# Refining a minibinder against an amidotransferase catalytic domain

The target is an aspartyl/glutamyl-tRNA(Gln) amidotransferase subunit B/E catalytic domain-containing protein, and the binder has 69 residues. All structures here are predictions, and effects on binding are computed from their interfaces rather than measured.

Target: MHVGYAKIGLKAGLEIHQRLDTKKLFCSCSAAQKEEATAAMERRLRPVAGELGDVDPAAQFEFLRNRTFVYKISPNESCLVECDEEPPHRLNRDALNITLQICKLLNCRIAEEVHIMRKTVIDGSNTGGFQRTAIIGMTGSLETSFGEVGIQSVALEEEAGRIEQKSDGKVIYRLSGLGIPLVEIATSPDIHSPQQGKEVAEKIGMLLRSCKVQRGIGSIRQDINISIAGGARSNGRCRCWR

Starting design: DDWIYLARIRITDPDGDVQIFEFLSDAPFAYFDDDDDDDVVFIFPDVENDTDLIITIDEDGNVHAETVS

Modelled complex:
């Protein structure tokens, strides 16, 4: 290990999001995102001030009340579930099976129950105002030439609606993206050098390529969180994707 | 060889300041290691702009980012 890395207290963790090659997570719609939109609906953001956290509620609430969301709809790629007009169906078993395969390859302990959790979403990318997510594996490991890196969690969750256009007071989303099965792999912050980080990313990438995953631009996202000693890690900003 | 990432790099410096970079990359992670230099250098190919994002962290923890063709 280069002495300079230890001196500055270099730490890194990876979060990799991969779309699975199945139908949608909570309905039977296609996840292909190949069809043109043939319909649209407009929604104003629901008032959920009590779910926005500890910020200035009045200012944040007023911002949310002034946003208009337009959701473009492709008929074979979205249904009433994506429109938030029908309850989600049962979790897609094919997506779960692929996630279990990934957990096994990462030496994860499998959760005894699949518990669907809700993460608040305020940018309109999910019509229901939250993302459904479930932790499937935890306490995994990945061997590297520089030692073992922990796999903190493997989660199965729904992808967000794809942003098409953003302007003042108005955001347009494509609903075909909402509900695509998405696996999130989060490492522990056990990466202490760029060399180790590269090996971890490459090994996870090769592992994912061996599974039934989507390919092409936009099918995988890599988030790298790097911190230096004395730094505060901030992850409080809401982001649509990307 | 068709594996294209939407990459996001989040760096928190010792003062708690955060820098975020987003781009399309055909490599999951890259670096430069010069044993004669205490700087830490990350290199991220940006395939959309045909450039490299170079992030240098010096021995005091200062973060410098530049784009190179």
């Amino acid at each position: 290990m280069h002495v300079g890395y230890a001196k500055i207290g270099l730490k890194a963790g990876l979060e990799i999001h991969q779309r699975l090659d199945t139908k949608k997570l909570f309905c039977s719609c296609s996840a292909a995102q190949k069809e043109e939109a043939t319909a649209a609906m407009e929604r104003r953001l629901r008032p959920v001030a009590g779910e926005l956290g500890d910020v200035d509620p009045a200012a944040q609430f007023e911002f949310l009340r002034n946003r208009t969301f337009v959701y473009k709809i492709s008929p074979n790629e979205s249904c009433l579930v994506e429109c938030d007009e029908e309850p989600p169906h049962r979790l897609n078993r094919d997506a779960l099976n692929i996630t279990l395969q990934i957990c096994k390859l990462l030496n994860c302990r499998i959760a005894e129950e699949v518990h669907i959790m809700r993460k608040t979403v305020i940018d309109g990318s999910n019509t229901g105002g939250f993302q459904r997510t479930a932790i499937i594996g935890m306490t995994g490991s990945l061997e590297t030439s520089f030692g073992e890196v922990g796999i903190q969690s493997v989660a199965l969750e729904e992808e967000a609606g794809r942003i098409e256009q953003k302007s003042d007071g108005k955001v347009i989303y494509r609903l075909s993206g909402l509900g695509i099965p998405l696996v999130e792999i989060a490492t522990s912050p056990d990466i202490h050098s760029p060399q180790q980080g590269k090996e971890v990313a490459e090994k996870i990438g090769m592992l994912l390529r061996s599974c039934k995953v989507q390919r092409g631009i936009g099918s995988i996202r890599q988030d790298i969180n790097i911190s230096i000693a004395g730094g505060a890690r901030s992850n409080g900003r809401c982001r649509c994707w990307r | 060889d068709d594996w294209i990432y939407l990459a996001r790099i989040r760096i928190t410096d010792p003062d708690g300041d955060v820098q975020i970079f987003e781009f399309l990359s055909d490599a999951p992670f890259a670096y430069f290691d010069d044993d004669d230099d205490d700087d830490v250098v990350f290199i991220f190919p940006d395939v959309e702009n045909d450039t490299d994002l170079i992030i240098t962290i010096d021995e005091d923890g200062n973060v410098h980012a530049e784009t190179v063709s």

The binder's first strand pairs with the target strand running from Ile220 to Ile228, through backbone hydrogen bonds from Leu6, Arg8, Arg10 and Thr12. Alongside it, the binder's Pro28, Phe29 and Tyr31 rest on the target helix that begins around Pro194. Each design is compared with the incumbent, the best so far, which is initially this one.

## 1. W3Q/F29E

Binder Trp3 lies against the target's Gly205, Leu208, Arg209 and Ile220, while Phe29 covers Pro194, Gly197, Lys198 and Ile224. The design is inferior by the score.

Gln3 keeps Ile220 and hydrogen-bonds to the Gly216 backbone. Glu29 retains only Lys198 and sits near the target's Glu202. Lost packing and charge repulsion are both plausible causes.

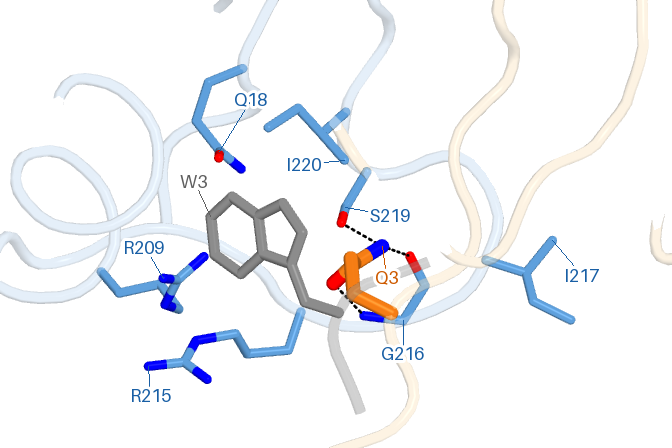
W3Q near target Arg209, Gly216 and Ile220, with the old side chain gray, the new one orange and target residues blue. Only one of the repeated predictions is pictured each time, with dashes for its possible hydrogen bonds; the text follows the consensus of the predictions, so the two can differ.

## 2. F29L

Now only Phe29 changes, the ring that spans the target's helix and Ile224. The result is expected to be a weaker binder.

Leu29 still meets Gly197, Lys198 and Ile224 but no longer reaches Pro194. Hydrophobic character alone seems insufficient, and the ring's breadth probably matters.

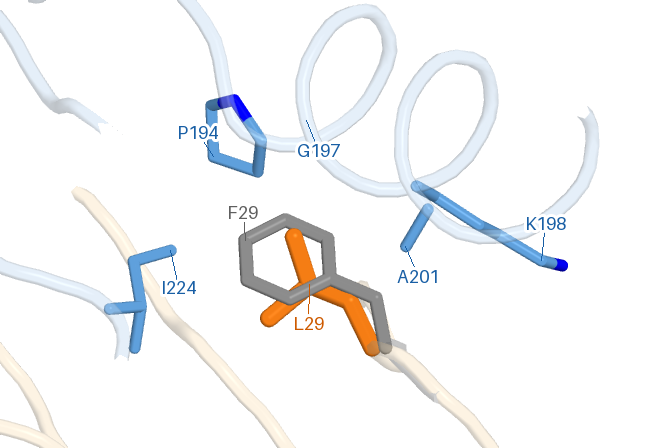
F29L beside target Pro194, Gly197, Lys198 and Ile224.

## 3. L6E

Binder Leu6 pairs with the backbone of target Ile220 and Gln222, and its side chain leans on Arg221. Glutamate is predicted to be highly beneficial, and this design becomes the incumbent.

Glu6 preserves those contacts, touches Gly218 and forms a salt bridge with target Arg162. A carboxylate likely suits a site between two arginines much better than leucine does.

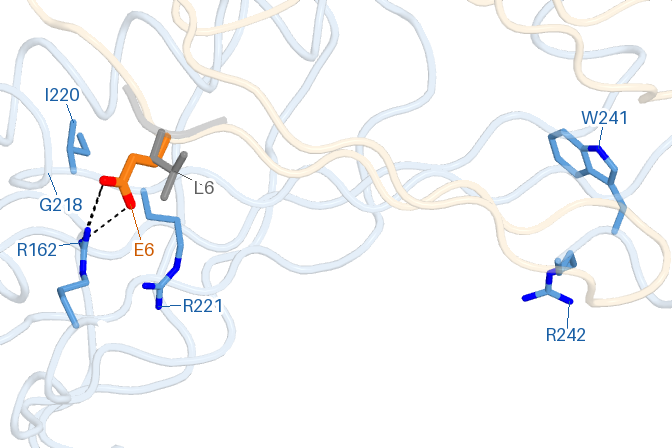
L6E with target Arg162, Gly218, Ile220 and Arg221.

## 4. R10P/Y31W/F44L

Binder Arg10 makes backbone hydrogen bonds with target Ile224 and Ile226. In the incumbent, Tyr31 only grazes Lys198, and Phe44 only grazes Ile224. This combination is far inferior by the score.

No reliable bound arrangement emerges. Proline is the natural suspect, since it lacks the amide hydrogen needed for strand pairing, but the other changes could contribute.

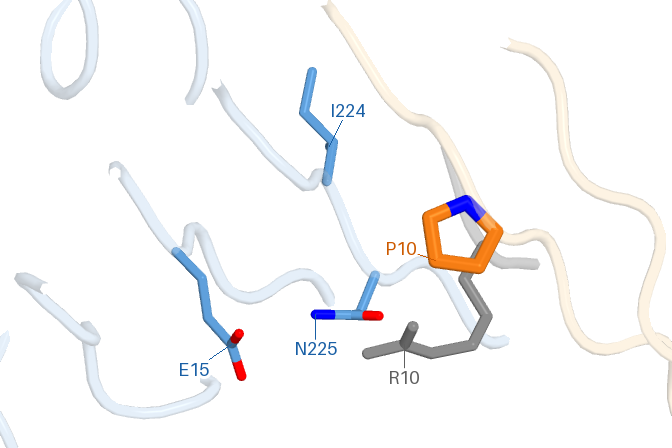
R10P near target Glu15, Ile224 and Asn225.

## 5. R8W/I11V

Binder Arg8 pairs with target Gln222 and Ile224 and lies against Asp223, while Ile11 touches Ile226. Together the changes are predicted to be deleterious.

Trp8 and Val11 keep these contacts, although the binder's Asp1 and Trp3 lose some of theirs. The local contacts do not explain the decline, but arginine may be a better neighbor for acidic Asp223.

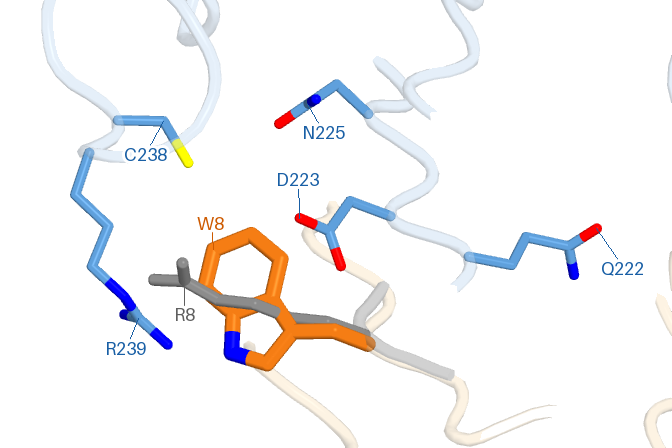
R8W among target Gln222, Asp223 and Asn225.

## 6. A7L/Y31T

Binder Ala7 scarcely reaches target Gln222, and Tyr31 scarcely reaches Lys198. The new design is expected to be a stronger binder and takes over as incumbent, retaining Glu6.

Leu7 now rests against Gln222, whereas Thr31 remains marginal. Binder Pro28 also gains contact with Glu202. Filling space beside the paired strands may explain the gain, though neither change is tested alone.

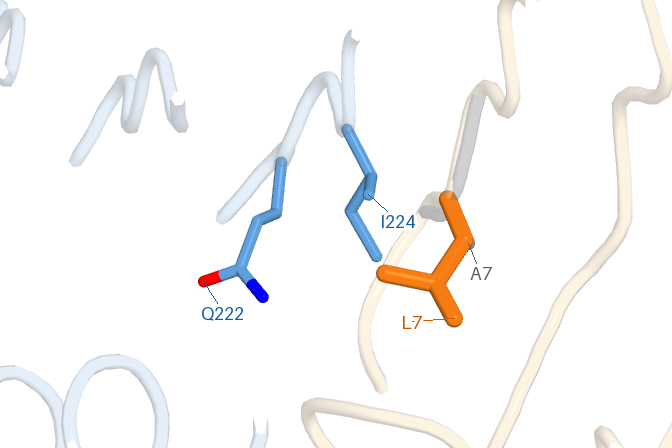
A7L next to target Gln222 and Ile224.

## 7. I11V

Binder Ile11, which contacts target Ile226, is shortened by one carbon. The predicted effect is neutral, so the incumbent stays.

Val11 still reaches Ile226, and either branched hydrophobe seems adequate. This points toward Trp8 as the problem in design 5, although the backgrounds differ.

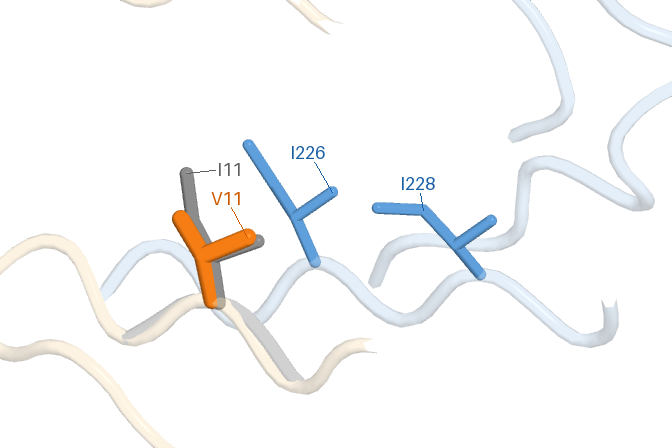
I11V facing target Ile226 and Ile228.

## 8. F32E/D34V

In the incumbent, Phe32 covers target Pro194, Gln195 and Lys198, while Asp34 brushes His2 and Gln195. The score puts this design about level, and it is not kept.

Neither new side chain makes a lasting target contact. Binder Phe29, Val40 and Phe42 pick up Leu14, Ile8 and Leu10 respectively, perhaps offsetting the lost ring.

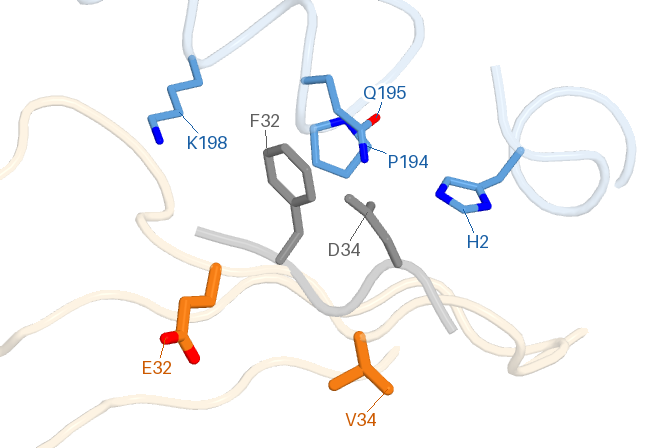
F32E/D34V near target His2, Pro194, Gln195 and Lys198.

## 9. W3Q/T12S

Binder Trp3 now lies along target Arg209, Val213, Gln214 and Arg215. Thr12 pairs with Ile226 and Ile228 and touches Ser227. Predicted binding is essentially unchanged, and the incumbent stands.

Ser12 reproduces threonine's contacts. Gln3 meets Ile220 and hydrogen-bonds to Ser219 and the Gly216 backbone, so polar contacts can apparently replace the ring here. That makes Glu29 the likelier liability in design 1.

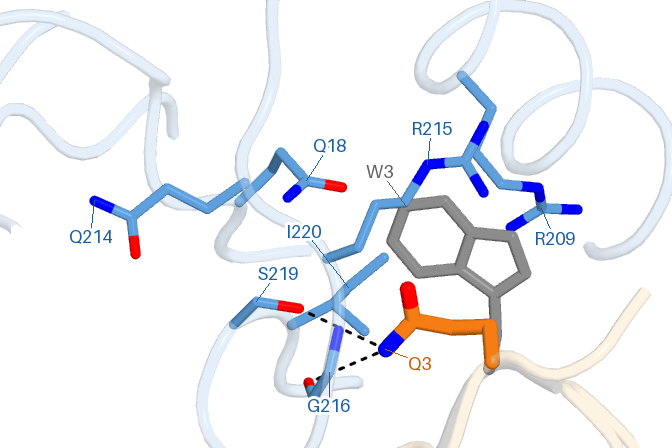
W3Q among target Arg209, Gln214, Arg215, Gly216 and Ser219.

## 10. I11D/F32N

Two binder hydrophobes become polar: Ile11, against target Ile226, and Phe32, against Pro194, Gln195 and Lys198. The pair is predicted to be severely deleterious.

The complex cannot be modelled with confidence. Position 32 has already tolerated glutamate, so Asp11 is the more probable cause. It puts a charge, and a poor strand former, on a nonpolar surface.

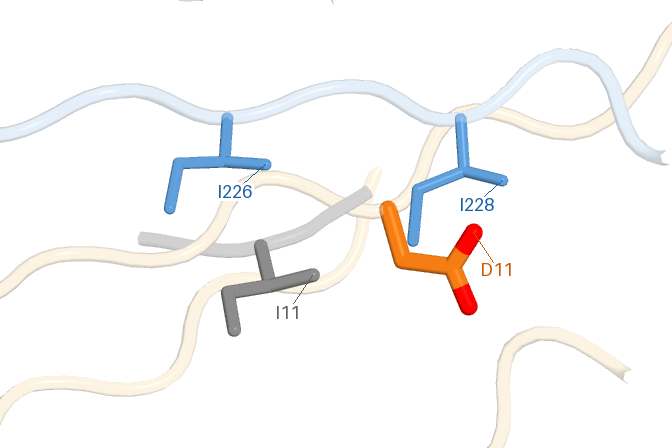
I11D overlaid on the incumbent's pose, with target Ile226 and Ile228.

## 11. P14A/F32E/F42M

Binder Pro14 sits on target Ile228, Ala229 and Gly230. Phe32 covers Pro194, Gln195 and Lys198, and Phe42 bridges Pro194 and Ile226. This design is superior by the score, and all three changes enter the incumbent.

Ala14 makes only glancing contact, Met42 keeps both partners, and Glu32 touches Pro194 and hydrogen-bonds to the target's Tyr5. The new bond or methionine's flexibility could help, but credit cannot be divided among the three.

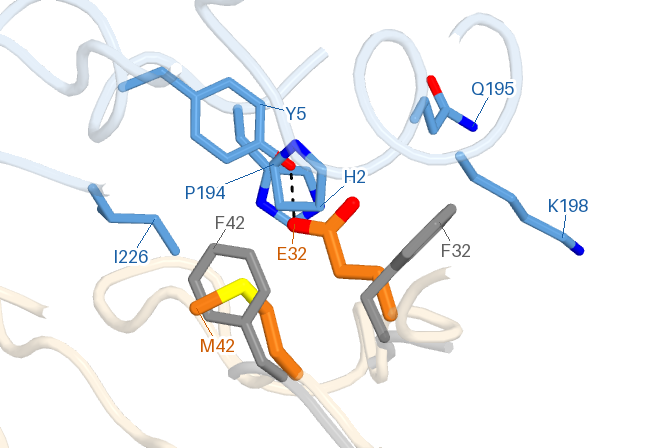
F32E/F42M with target Tyr5, Pro194, Gln195, Lys198 and Ile226.

## 12. E32V

Valine replaces binder Glu32, which contacts target Tyr5 and Pro194. The change is predicted to be neutral and is not adopted.

Val32 gives up the hydrogen bond and lies against Pro194 and Gln195, while binder Asp34 bonds to Gln195. The bond to Tyr5 therefore looks dispensable.

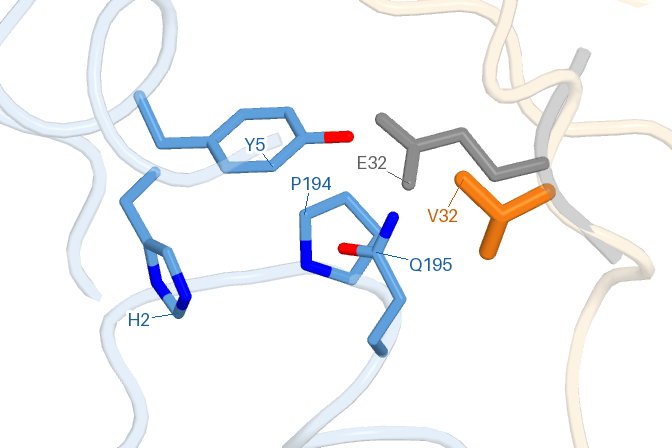
E32V beside target Tyr5, Pro194 and Gln195.

## 13. W3M/I9W

Binder Trp3 touches target Arg209, Val213, Arg215 and Ile220, and Ile9 touches Ile224. A much weaker binder is expected from this pair.

Met3 keeps all but Val213. Trp9 reaches both Ile224 and Ile226, but binder Met42 loses Ile226, Phe29 loses Leu14 and Pro28 loses Glu202. The bulky ring may crowd its neighbors, though a cost from Met3 cannot be excluded.

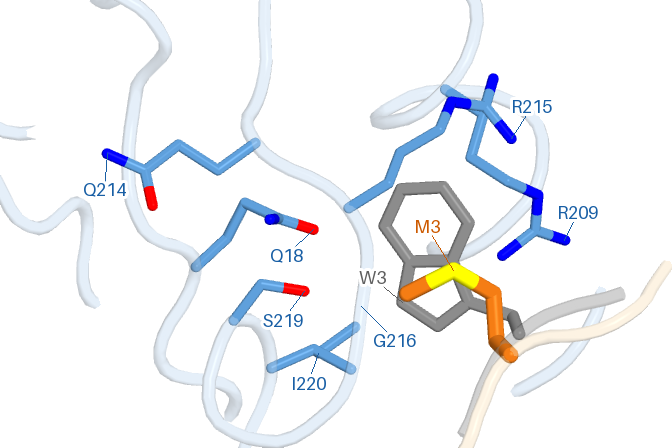
W3M near target Arg209, Arg215 and Ile220.

## 14. R10M

Binder Arg10 engages target Ile224 and Ile226 through its backbone. With methionine, the design roughly ties the incumbent by the score and does not replace it.

Met10 preserves the pairing. The backbone seems to be what counts here, consistent with the suspicion of proline in design 4.

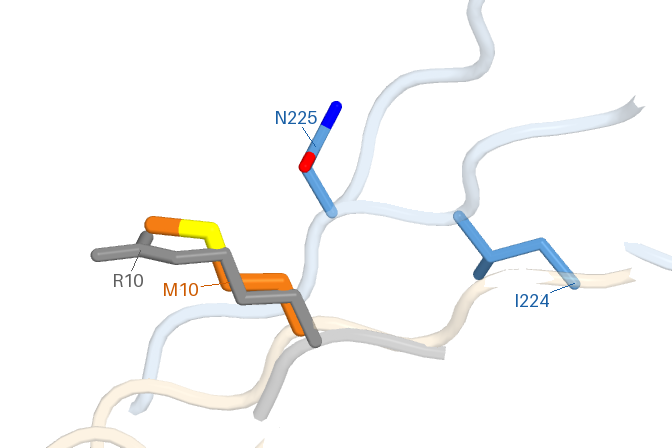
R10M alongside target Ile224 and Asn225.

## 15. D15S

Binder Asp15 forms a salt bridge with target Arg233. Serine makes little predicted difference, so aspartate stays.

Ser15 has no persistent target contact, and binder Asn62 also loses its hydrogen bond to Arg233. These loop interactions probably add little, perhaps because water competes for them.

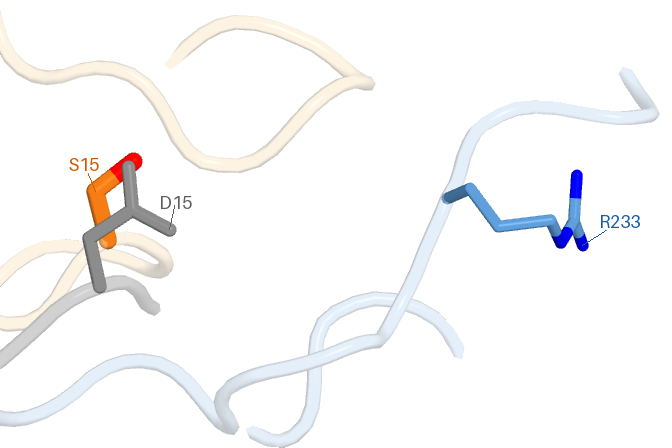
D15S near target Arg233.

## 16. I11V/D39N

Binder Ile11 rests on target Ile226, while Asp39 has no regular partner on the target. The design is expected to bind about as well as the incumbent, which remains.

Val11 again holds Ile226. Asn39 and binder Asp36 gain backbone hydrogen bonds to target His2, with no evident benefit.

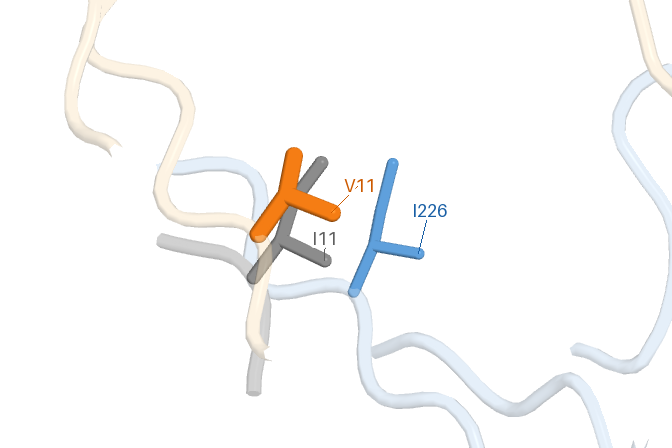
I11V against target Ile226.

## What the predictions favor

Design 11 is the best overall, carrying L6E/A7L/P14A/Y31T/F32E/F42M. Its interface is modelled with confidence, and it is far superior to the start by the score.

Final design: DDWIYELRIRITDADGDVQIFEFLSDAPFATEDDDDDDDVVMIFPDVENDTDLIITIDEDGNVHAETVS

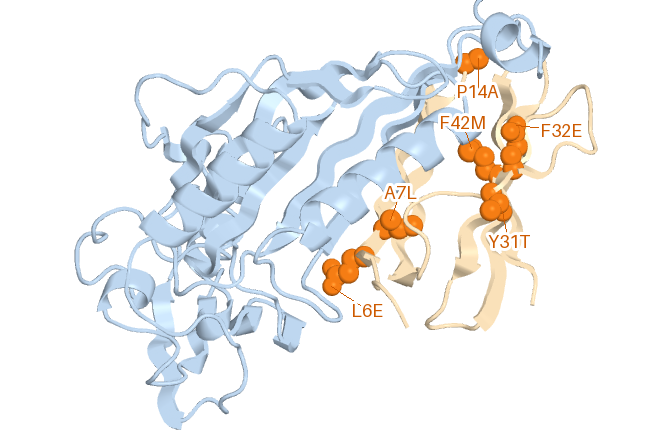
The final complex, with the target pale blue, the binder pale orange and the side chains that differ from the start as orange spheres.

The predictions favor unbroken backbone pairing from binder positions 6, 8, 10 and 12 to the target's Ile220–Ile228 strand. The clearest side-chain preference is glutamate at position 6, beside target Arg162 and Arg221. Phenylalanine at 29 suits the patch around Pro194 and Ile224, and compact hydrophobes at 9 and 11 suit Ile224 and Ile226. Leucine at 7 and methionine at 42 belong to improved combinations, though their individual contributions are unknown.

Binder positions 3, 15 and 32 appear more forgiving, as does the side chain at 10 if pairing survives. Avoid leucine at 29 and, on the less direct evidence of combined changes, glutamate at 29, tryptophan at 8 or 9, proline at 10 and aspartate at 11.